Designing an antibody Fv against a HopJ type III effector protein

The target is a bacterial HopJ type III effector protein, or possibly one domain of it. The site is a mostly helical surface with a few loop residues, and it mixes polar, acidic and hydrophobic side chains.

Target sequence: MTAETKDLTAFLTHINRALTEVEFEQTMAVIEHNYDYTPTAFKNGDTENEAGTNAGSCKIFAFAQLNNLSESTTLALFGKYYREDVLGNPEGDDHANIRNFIEYGWNGIKFDGQALTAKA

Starting Fv: VH: EVQLVQSGAEVKKPGASVKVSCKASGYTFTFYQMHWVRQAPGQGLEWIGGIRRKSGITYYRRKFQGRVTMTADTSTSTVYMELSSLRSEDTAVYYCARLGLLGLLPEDGFDYWGQGTLVTVSS VL: DVQVTQSPSSLSASVGDRVTITCRSSQSLLYNDGRNYLSWYLHKPGKAPQLLIYDASRRASGVPDRFSGSGSGTDFTLTISSLQPEDFATYYCLQSLEYPYTFGQGTKVEIK

Folding the sequences together gives this model.
Amino acid sequence: MTAETKDLTAFLTHINRALTEVEFEQTMAVIEHNYDYTPTAFKNGDTENEAGTNAGSCKIFAFAQLNNLSESTTLALFGKYYREDVLGNPEGDDHANIRNFIEYGWNGIKFDGQALTAKA
Amino acid sequence: EVQLVQSGAEVKKPGASVKVSCKASGYTFTFYQMHWVRQAPGQGLEWIGGIRRKSGITYYRRKFQGRVTMTADTSTSTVYMELSSLRSEDTAVYYCARLGLLGLLPEDGFDYWGQGTLVTVSS
Amino acid sequence: DVQVTQSPSSLSASVGDRVTITCRSSQSLLYNDGRNYLSWYLHKPGKAPQLLIYDASRRASGVPDRFSGSGSGTDFTLTISSLQPEDFATYYCLQSLEYPYTFGQGTKVEIK
């Protein structure tokens, strides 16, 4: 295991043990440490995301697919945007990508290319 | 408070169909899947299937495929399960159950259940 | 399909006894996210099932401390540390890792 693979493994272990303590900024840092990002268009249920928009969602869904994460774990990676903004406001219209992923799951996600490439 | 209220008991003849409703209230989050589980007399619990409420994406146990249809009406927060071509072995109590977000986010465990609907299939 | 098998099928116990029920899965229920997709339920005739344990070892809200779950992968245990009168029921494990979701056959806990 490389130091970067070990950091990724430590992060994935952390989120399982402390789902309510995952922060969006931690997720972004782990992704950026371990992967090179290429803005990529993707569909998420009813939501169409152009390349270069919604970069947080683009990174999280790509990261979660590459690591075969469950729908629930993937939602946890959004931190307070999911657990407070979305779960605390079920009838809201903010965070469309989170709300669509809850409804459609992995079956609703389709990328036009590779958003994340593992660093050498 | 979360409540799942099911429709009343039904008596049906073999070959008929039954449609059981499950109305959610007490601020049921639109994010939850609804699943159906039954228990025939003297038997254990048996998973039938589940539905994502808005998209209508369904998952059915193979033995029920072709006989079961699950639907949802988001305007009334109600899920339905219809079972056709009824047989005597379909006599059971049918439960709706919400797939929970326990520990905030795991997709495991049925955290709230309806009261159950007895369906009796007899000649 | 993933099969889960409970042991024993039934047992007799007295109030205050320690009760242990096992659940064995034909496939590992431990996913790459480090979670076990195994839950435990209590079911009494005429009542809806009640969730006790999720993720193999986490108590659901409102479930008394006498209930505990353990195990990982294929072998899981539900323990009731000091059986109470309301605990006489049938207990089920459920795997929810993959469709079809499957329950164990049940363990009936009866008063001695």
């Amino acid at each position: 295991m490389t130091a970067e693979t070990k950091d990724l493994t430590a992060f994935l272990t952390h989120i399982n043990r402390a789902l309510t303590e995952v922060e969006f900024e931690q997720t972004m840092a782990v992704i950026e440490h371990n992967y090179d990002y290429t803005p990529t268009a993707f569909k998420n249920g009813d939501t169409e995301n152009e390349a270069g928009t919604n970069a947080g969602s683009c990174k999280i869904f790509a990261f979660a697919q590459l690591n075969n994460l469950s729908e629930s774990t993937t939602l946890a990676l959004f931190g307070k945007y999911y657990r407070e903004d979305v779960l605390g406001n079920p009838e809201g219209d903010d965070h469309a990508n989170i709300r669509n992923f809850i409804e459609y799951g992995w079956n609703g996600i389709k990328f036009d290319g590779q958003a994340l490439t593992a660093k050498a | 408070e979360v409540q799942l209220v099911q429709s009343g008991a039904e008596v049906k003849k073999p070959g008929a169909s039954v449609k059981v409703s499950c109305k959610a209230s007490g601020y049921t989050f639109t994010f939850y899947q609804m699943h159906w589980v039954r228990q025939a007399p003297g038997q254990g619990l048996e998973w039938i299937g589940g539905i994502r409420r808005k998209s209508g994406i369904t998952y059915y146990r193979r033995k029920f495929q072709g006989r079961v249809t699950m639907t949802a009406d988001t305007s009334t927060s109600t899920v339905y399960m219809e079972l056709s071509s009824l047989r005597s072995e379909d006599t059971a109590v049918y439960y709706c159950a919400r797939l929970g977000l326990l520990g905030l986010l795991p997709e495991d465990g049925f955290d709230y259940w309806g009261q159950g609907t007895l369906v009796t299939v007899s000649s | 399909d993933v099969q889960v098998t409970q042991s024993p099928s039934s047992l007799s116990a007295s109030v205050g006894d320690r009760v242990t029920i096992t659940c064995r899965s034909s496939q590992s229920l431990l996913y790459n996210d480090g979670r076990n997709y195994l839950s435990w339920y209590l079911h009494k005739p005429g009542k809806a099932p009640q969730l006790l344990i999720y993720d193999a070892s986490r108590r659901a809200s409102g479930v008394p401390d006498r209930f505990s779950g353990s195990g990982s992968g294929t072998d899981f245990t539900l323990t009731i540390s000091s059986l109470q009168p309301e605990d006489f029921a049938t207990y089920y494990c459920l795997q929810s890792l993959e469709y079809p979701y499957t329950f164990g056959q049940g363990t009936k806990v009866e008063i001695k």

All structures and binding changes here come from computation, and none has been measured. Numbering is sequential along each chain and follows no antibody scheme. Antibody residues are marked heavy or light, and unmarked residues belong to the target.

In the starting model, CDR-L1 lies against Asn16, the Asn67 to Ser70 stretch and Thr73. Heavy Phe31 rests on Val86, Leu87, Pro90 and Ile102, CDR-H2 meets Glu71, Glu103 and Tyr104, and CDR-H3 also reaches Leu87. Each variant is compared with the parent sequence, meaning the best design up to that point.

1. Light N32G + R35Q is predicted to strengthen binding. In CDR-L1, light Asn32 hydrogen bonds to the backbones of Asn67 and Asn68, and light Arg35 to Ser70 and Thr73. Their replacements only graze the target, and light Tyr31 also loses its bond to the Asn68 backbone, so the contacts do not explain the gain. Glycine may let the loop settle more comfortably, but neither mutation can be credited alone. Both enter the parent sequence.

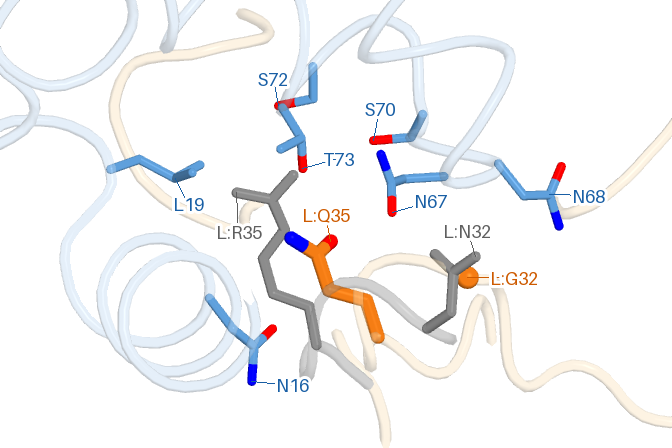
Light N32G + R35Q near target Asn16, Asn67, Asn68, Ser70 and Thr73, with old side chains gray, new ones orange and target residues blue. Each close-up shows one of several predicted models, with close polar atoms joined by dashes; only those that persist from model to model count as bonds in the text.

2. Heavy R52K + light Y31F is predicted to leave binding about the same. Heavy Arg52 in CDR-H2 forms a salt bridge with Glu71 and a hydrogen bond to the Ile102 backbone, whereas lysine bonds to the Glu103 backbone instead. Light Phe31 covers Asn68, Leu69 and Ser70 just as tyrosine does. The hydroxyl therefore looks dispensable, although opposing effects of the two mutations could cancel. Neither is kept.

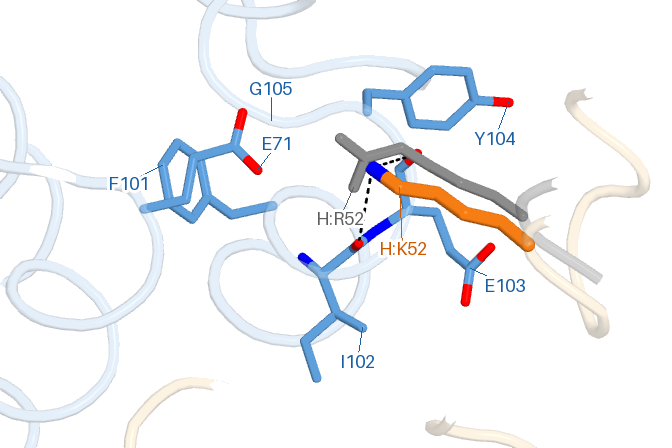
Heavy R52K with target Glu71, Ile102, Glu103 and Tyr104.

3. With heavy F31W + G103I, binding is predicted to weaken. Tryptophan in CDR-H1 touches the same hydrophobic residues as phenylalanine, so its larger ring finds no new partner. In CDR-H3, heavy Gly103 makes a backbone hydrogen bond to Ser72, while isoleucine bonds through its backbone to Tyr82 and leans on Leu87. Added bulk at either position could be responsible, and the pair is dropped.

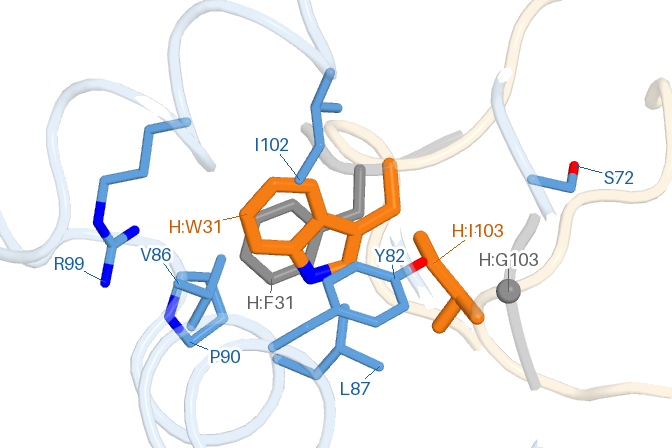
Heavy F31W + G103I among target Ser72, Tyr82, Val86, Leu87, Pro90 and Ile102.

4. Heavy L102H + G103F is predicted to weaken binding. In the parent sequence, heavy Leu102 sits against Ser72, and the backbones of these two CDR-H3 residues bond to Tyr82 and Ser72. Histidine finds no lasting contact, phenylalanine only brushes Thr20, and heavy Leu104 comes off Leu87. The two rings probably disturb the fit of the loop, and the parent sequence stands.

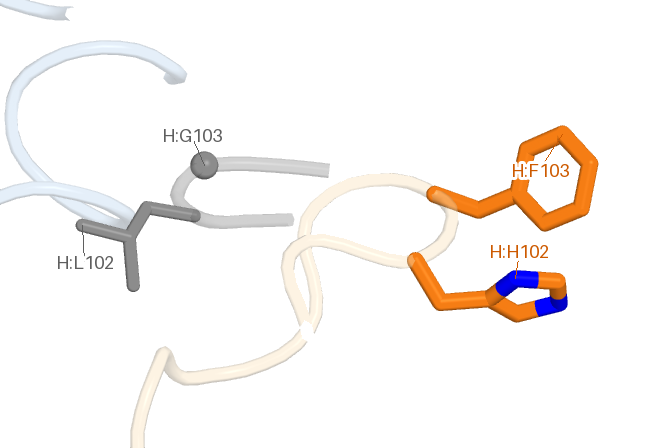
Heavy L102H + G103F, with the old binder overlaid on the new pose and no target residue near enough to draw.

5. Light Y31L is predicted to strengthen binding. Tyrosine spreads across Asn68, Leu69 and Ser70, while leucine rests on Ser70 alone. Elsewhere, light Arg58 in CDR-L2 gains a hydrogen bond to the Asn16 backbone. A more compact hydrophobic side chain may let the light chain seat better, even though it covers less of the target loop. The leucine is carried forward.

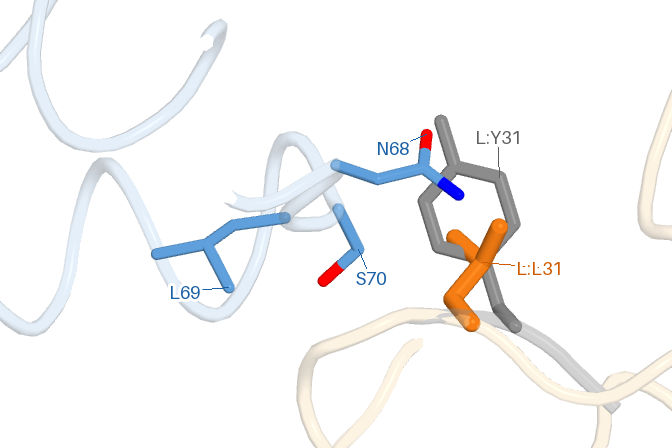
Light Y31L beside target Asn68, Leu69 and Ser70.

6. Heavy F31M + light D33L is predicted to weaken binding greatly. The resulting complex cannot be modelled reliably, so only the old contacts offer clues. Heavy Phe31 supplies a rigid ring to the hydrophobic patch, and light Asp33 hydrogen bonds to Ser70, its backbone and Thr73. A leucine side chain cannot make those bonds, which is a plausible cause, but the flexible methionine may share the blame. Both are discarded.

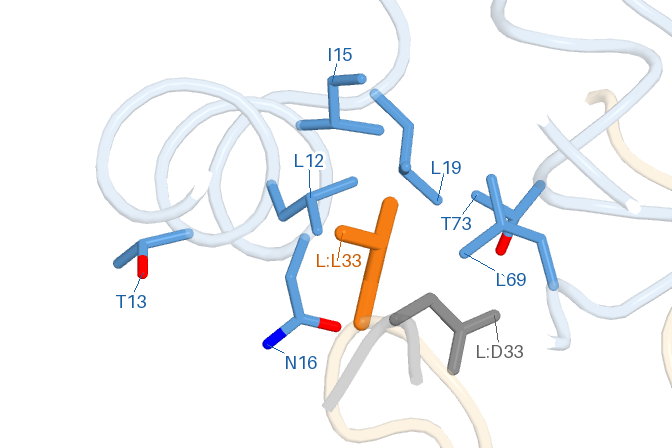
Light D33L with target Leu12, Asn16, Leu69 and Thr73.

7. Light D33N is predicted to weaken binding. Asparagine keeps a hydrogen bond to Thr73 and lies against Leu12, Asn16 and Leu69, but it lacks aspartate's bonds to Ser70 and its backbone. Because the two side chains are nearly the same size, this points to the carboxylate, which is well suited to accepting bonds from hydroxyls and a backbone NH. Aspartate stays.

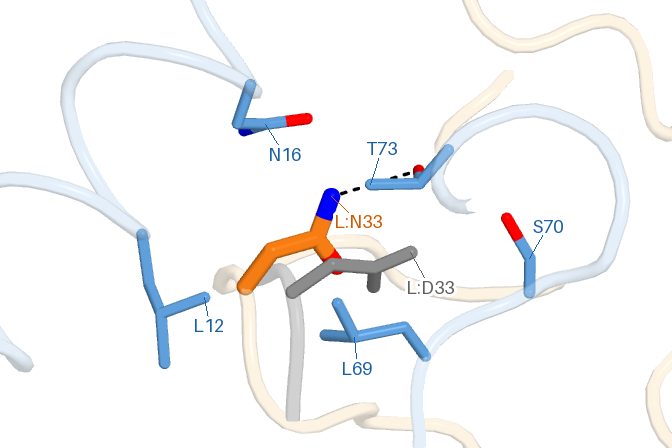
Light D33N among target Leu12, Asn16, Leu69, Ser70 and Thr73.

8. For light L31G, binding is predicted to weaken. Removing the side chain ends its contact with Ser70, and light Asp33 loses its bond to the Ser70 backbone as well. Leucine thus seems to help position a nearby residue besides touching the target itself, and it remains in the parent sequence.

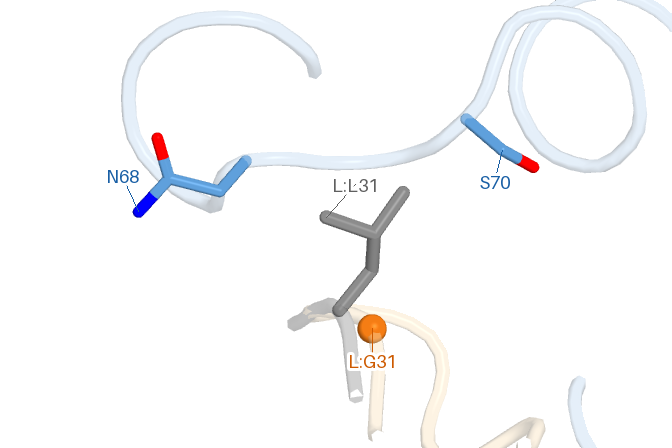
Light L31G beside target Asn68 and Ser70.

9. Light L31I + G32D is predicted to weaken binding sharply. Isoleucine still meets Ser70. Light Gly32, however, has a main-chain hydrogen bond with the Asn68 backbone, which aspartate trades for packing and a different bond to that residue. The loop may need glycine's conformational freedom, or it may tolerate the added charge or the beta-branched isoleucine poorly. The pair cannot separate these possibilities and is not kept.

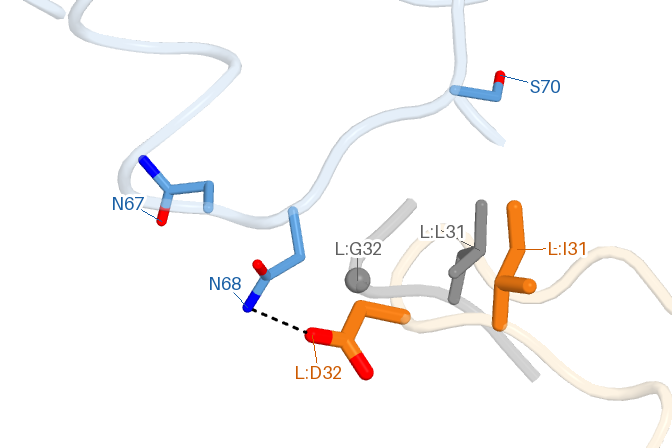
Light L31I + G32D near target Asn67, Asn68 and Ser70.

10. Light Q35T is predicted to leave binding essentially unchanged. Glutamine hydrogen bonds to Ser70 in the current parent sequence, whereas threonine only skims Asn16 and Ser70. Meanwhile, heavy Arg52 gains a bond to the Glu103 backbone. The glutamine bond appears to be either minor or easily offset, and the parent sequence stays as it is.

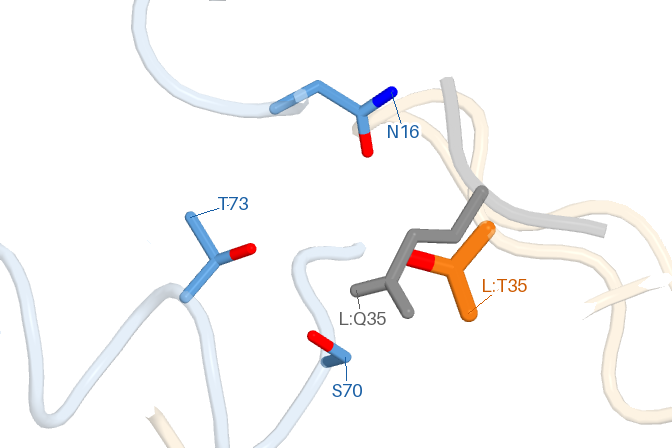
Light Q35T with target Asn16, Ser70 and Thr73.

11. Light G34Q + Q35N is predicted to strengthen binding. Where light Gly34 hardly reaches Asn16, glutamine lies against Thr13 and hydrogen bonds to it. Light Asn35 bonds to Asn16 in place of Ser70, and Asn16 also gains bonds from light Arg58 and the backbone of light Asp33. Amides both donate and accept hydrogen bonds, which probably suits this polar helix face. The credit belongs to the pair, and both are carried forward.

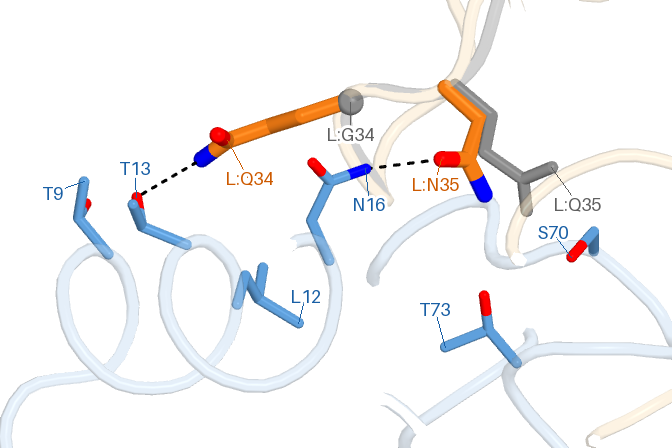
Light G34Q + Q35N near target Leu12, Thr13, Asn16 and Ser70.

12. With light L31D, binding is predicted to weaken by a large margin. The side chain's contact shifts from Ser70 to Asn68, and light Gln34 loses both its packing and its hydrogen bond with Thr13. A carboxylate here may be costly to strip of water, or it may repel light Asp33 and distort the loop. Leucine is retained.

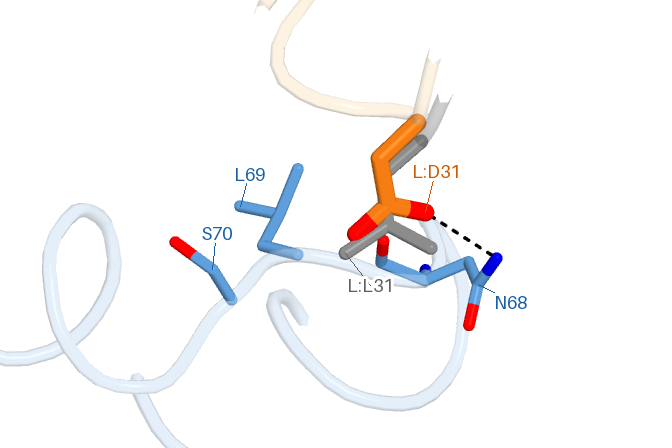
Light L31D beside target Asn68, Leu69 and Ser70.

13. Heavy F31W on its own is predicted to weaken binding. Both rings contact Val86, Leu87, Pro90 and Ile102, so the contacts give no explanation, though the larger indole may fit the patch less well. Unlike variant 3, this isolates tryptophan as unfavorable, while leaving the effect of heavy G103I unresolved. Phenylalanine stays.

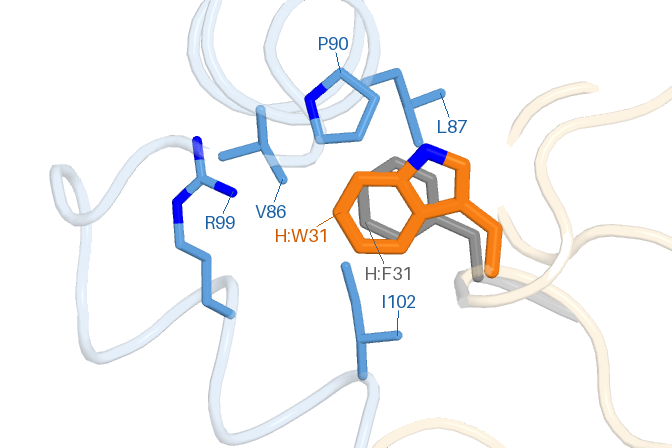
Heavy F31W against target Val86, Leu87, Pro90 and Ile102.

14. Heavy R53P + L101S is predicted to strengthen binding. Heavy Arg53 only grazes Glu103 and heavy Leu101 rests on Leu87, while neither replacement holds a steady contact. Around them, heavy Lys54 gains a salt bridge with Glu103, and heavy Arg52 and heavy Ser55 settle against Tyr104. In exchange, heavy Arg52 gives up its Ile102 backbone bond and Glu103 packing, and heavy Phe31 leaves Val86. The benefit looks indirect, perhaps from proline stiffening CDR-H2 or serine easing the fit of CDR-H3. Both mutations are kept.

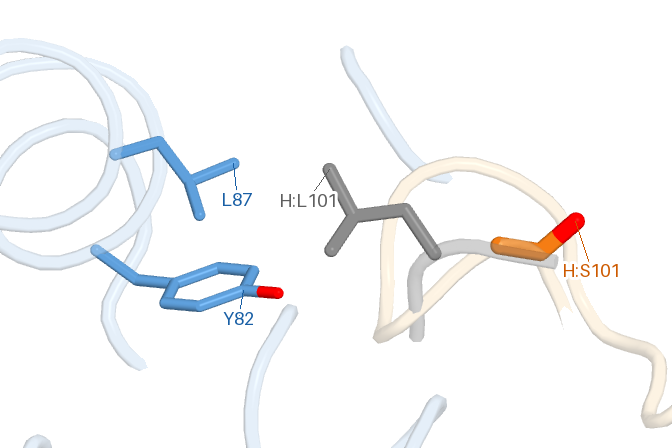
Heavy L101S near target Tyr82 and Leu87.

The best design overall is variant 14, which is predicted to bind far more strongly than the starting Fv and has a confidently modelled interface. Relative to the start, it carries heavy R53P + L101S and light Y31L + N32G + G34Q + R35N.

Final Fv: VH: EVQLVQSGAEVKKPGASVKVSCKASGYTFTFYQMHWVRQAPGQGLEWIGGIRPKSGITYYRRKFQGRVTMTADTSTSTVYMELSSLRSEDTAVYYCARLGSLGLLPEDGFDYWGQGTLVTVSS VL: DVQVTQSPSSLSASVGDRVTITCRSSQSLLLGDQNNYLSWYLHKPGKAPQLLIYDASRRASGVPDRFSGSGSGTDFTLTISSLQPEDFATYYCLQSLEYPYTFGQGTKVEIK

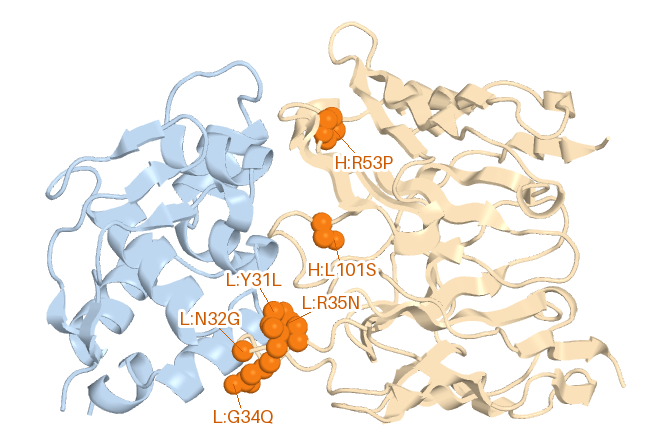
The whole final complex, with the target pale blue, the binder pale orange and side chains that differ from the start shown as orange spheres.

On the light chain, the predictions favor a CDR-L1 that matches the target's polar groups. That means leucine at light 31 against Ser70, glycine at light 32 beside the Asn68 backbone, and aspartate at light 33 bonding to Ser70 and Thr73. Amides at light 34 and 35, favored as a pair, engage Thr13 and Asn16 with support from light Arg58.

On the heavy chain, they favor phenylalanine at heavy 31 on Leu87, Pro90 and Ile102. The preferred model also has basic residues at heavy 52 and 54 facing Glu71 and Glu103, CDR-H2 packed around Tyr104, and proline at heavy 53 together with serine at heavy 101. CDR-H3 keeps its Leu-Gly-Leu stretch at heavy 102 to 104 next to Tyr82 and Leu87.

The predictions argue against tryptophan at heavy 31, rings at heavy 102 and 103 together, glycine or aspartate at light 31, light L31I + G32D, and loss of the light Asp33 carboxylate. Some favored variants give up direct contacts, so judge each mutation by how the whole loop sits as well as by what its side chain touches.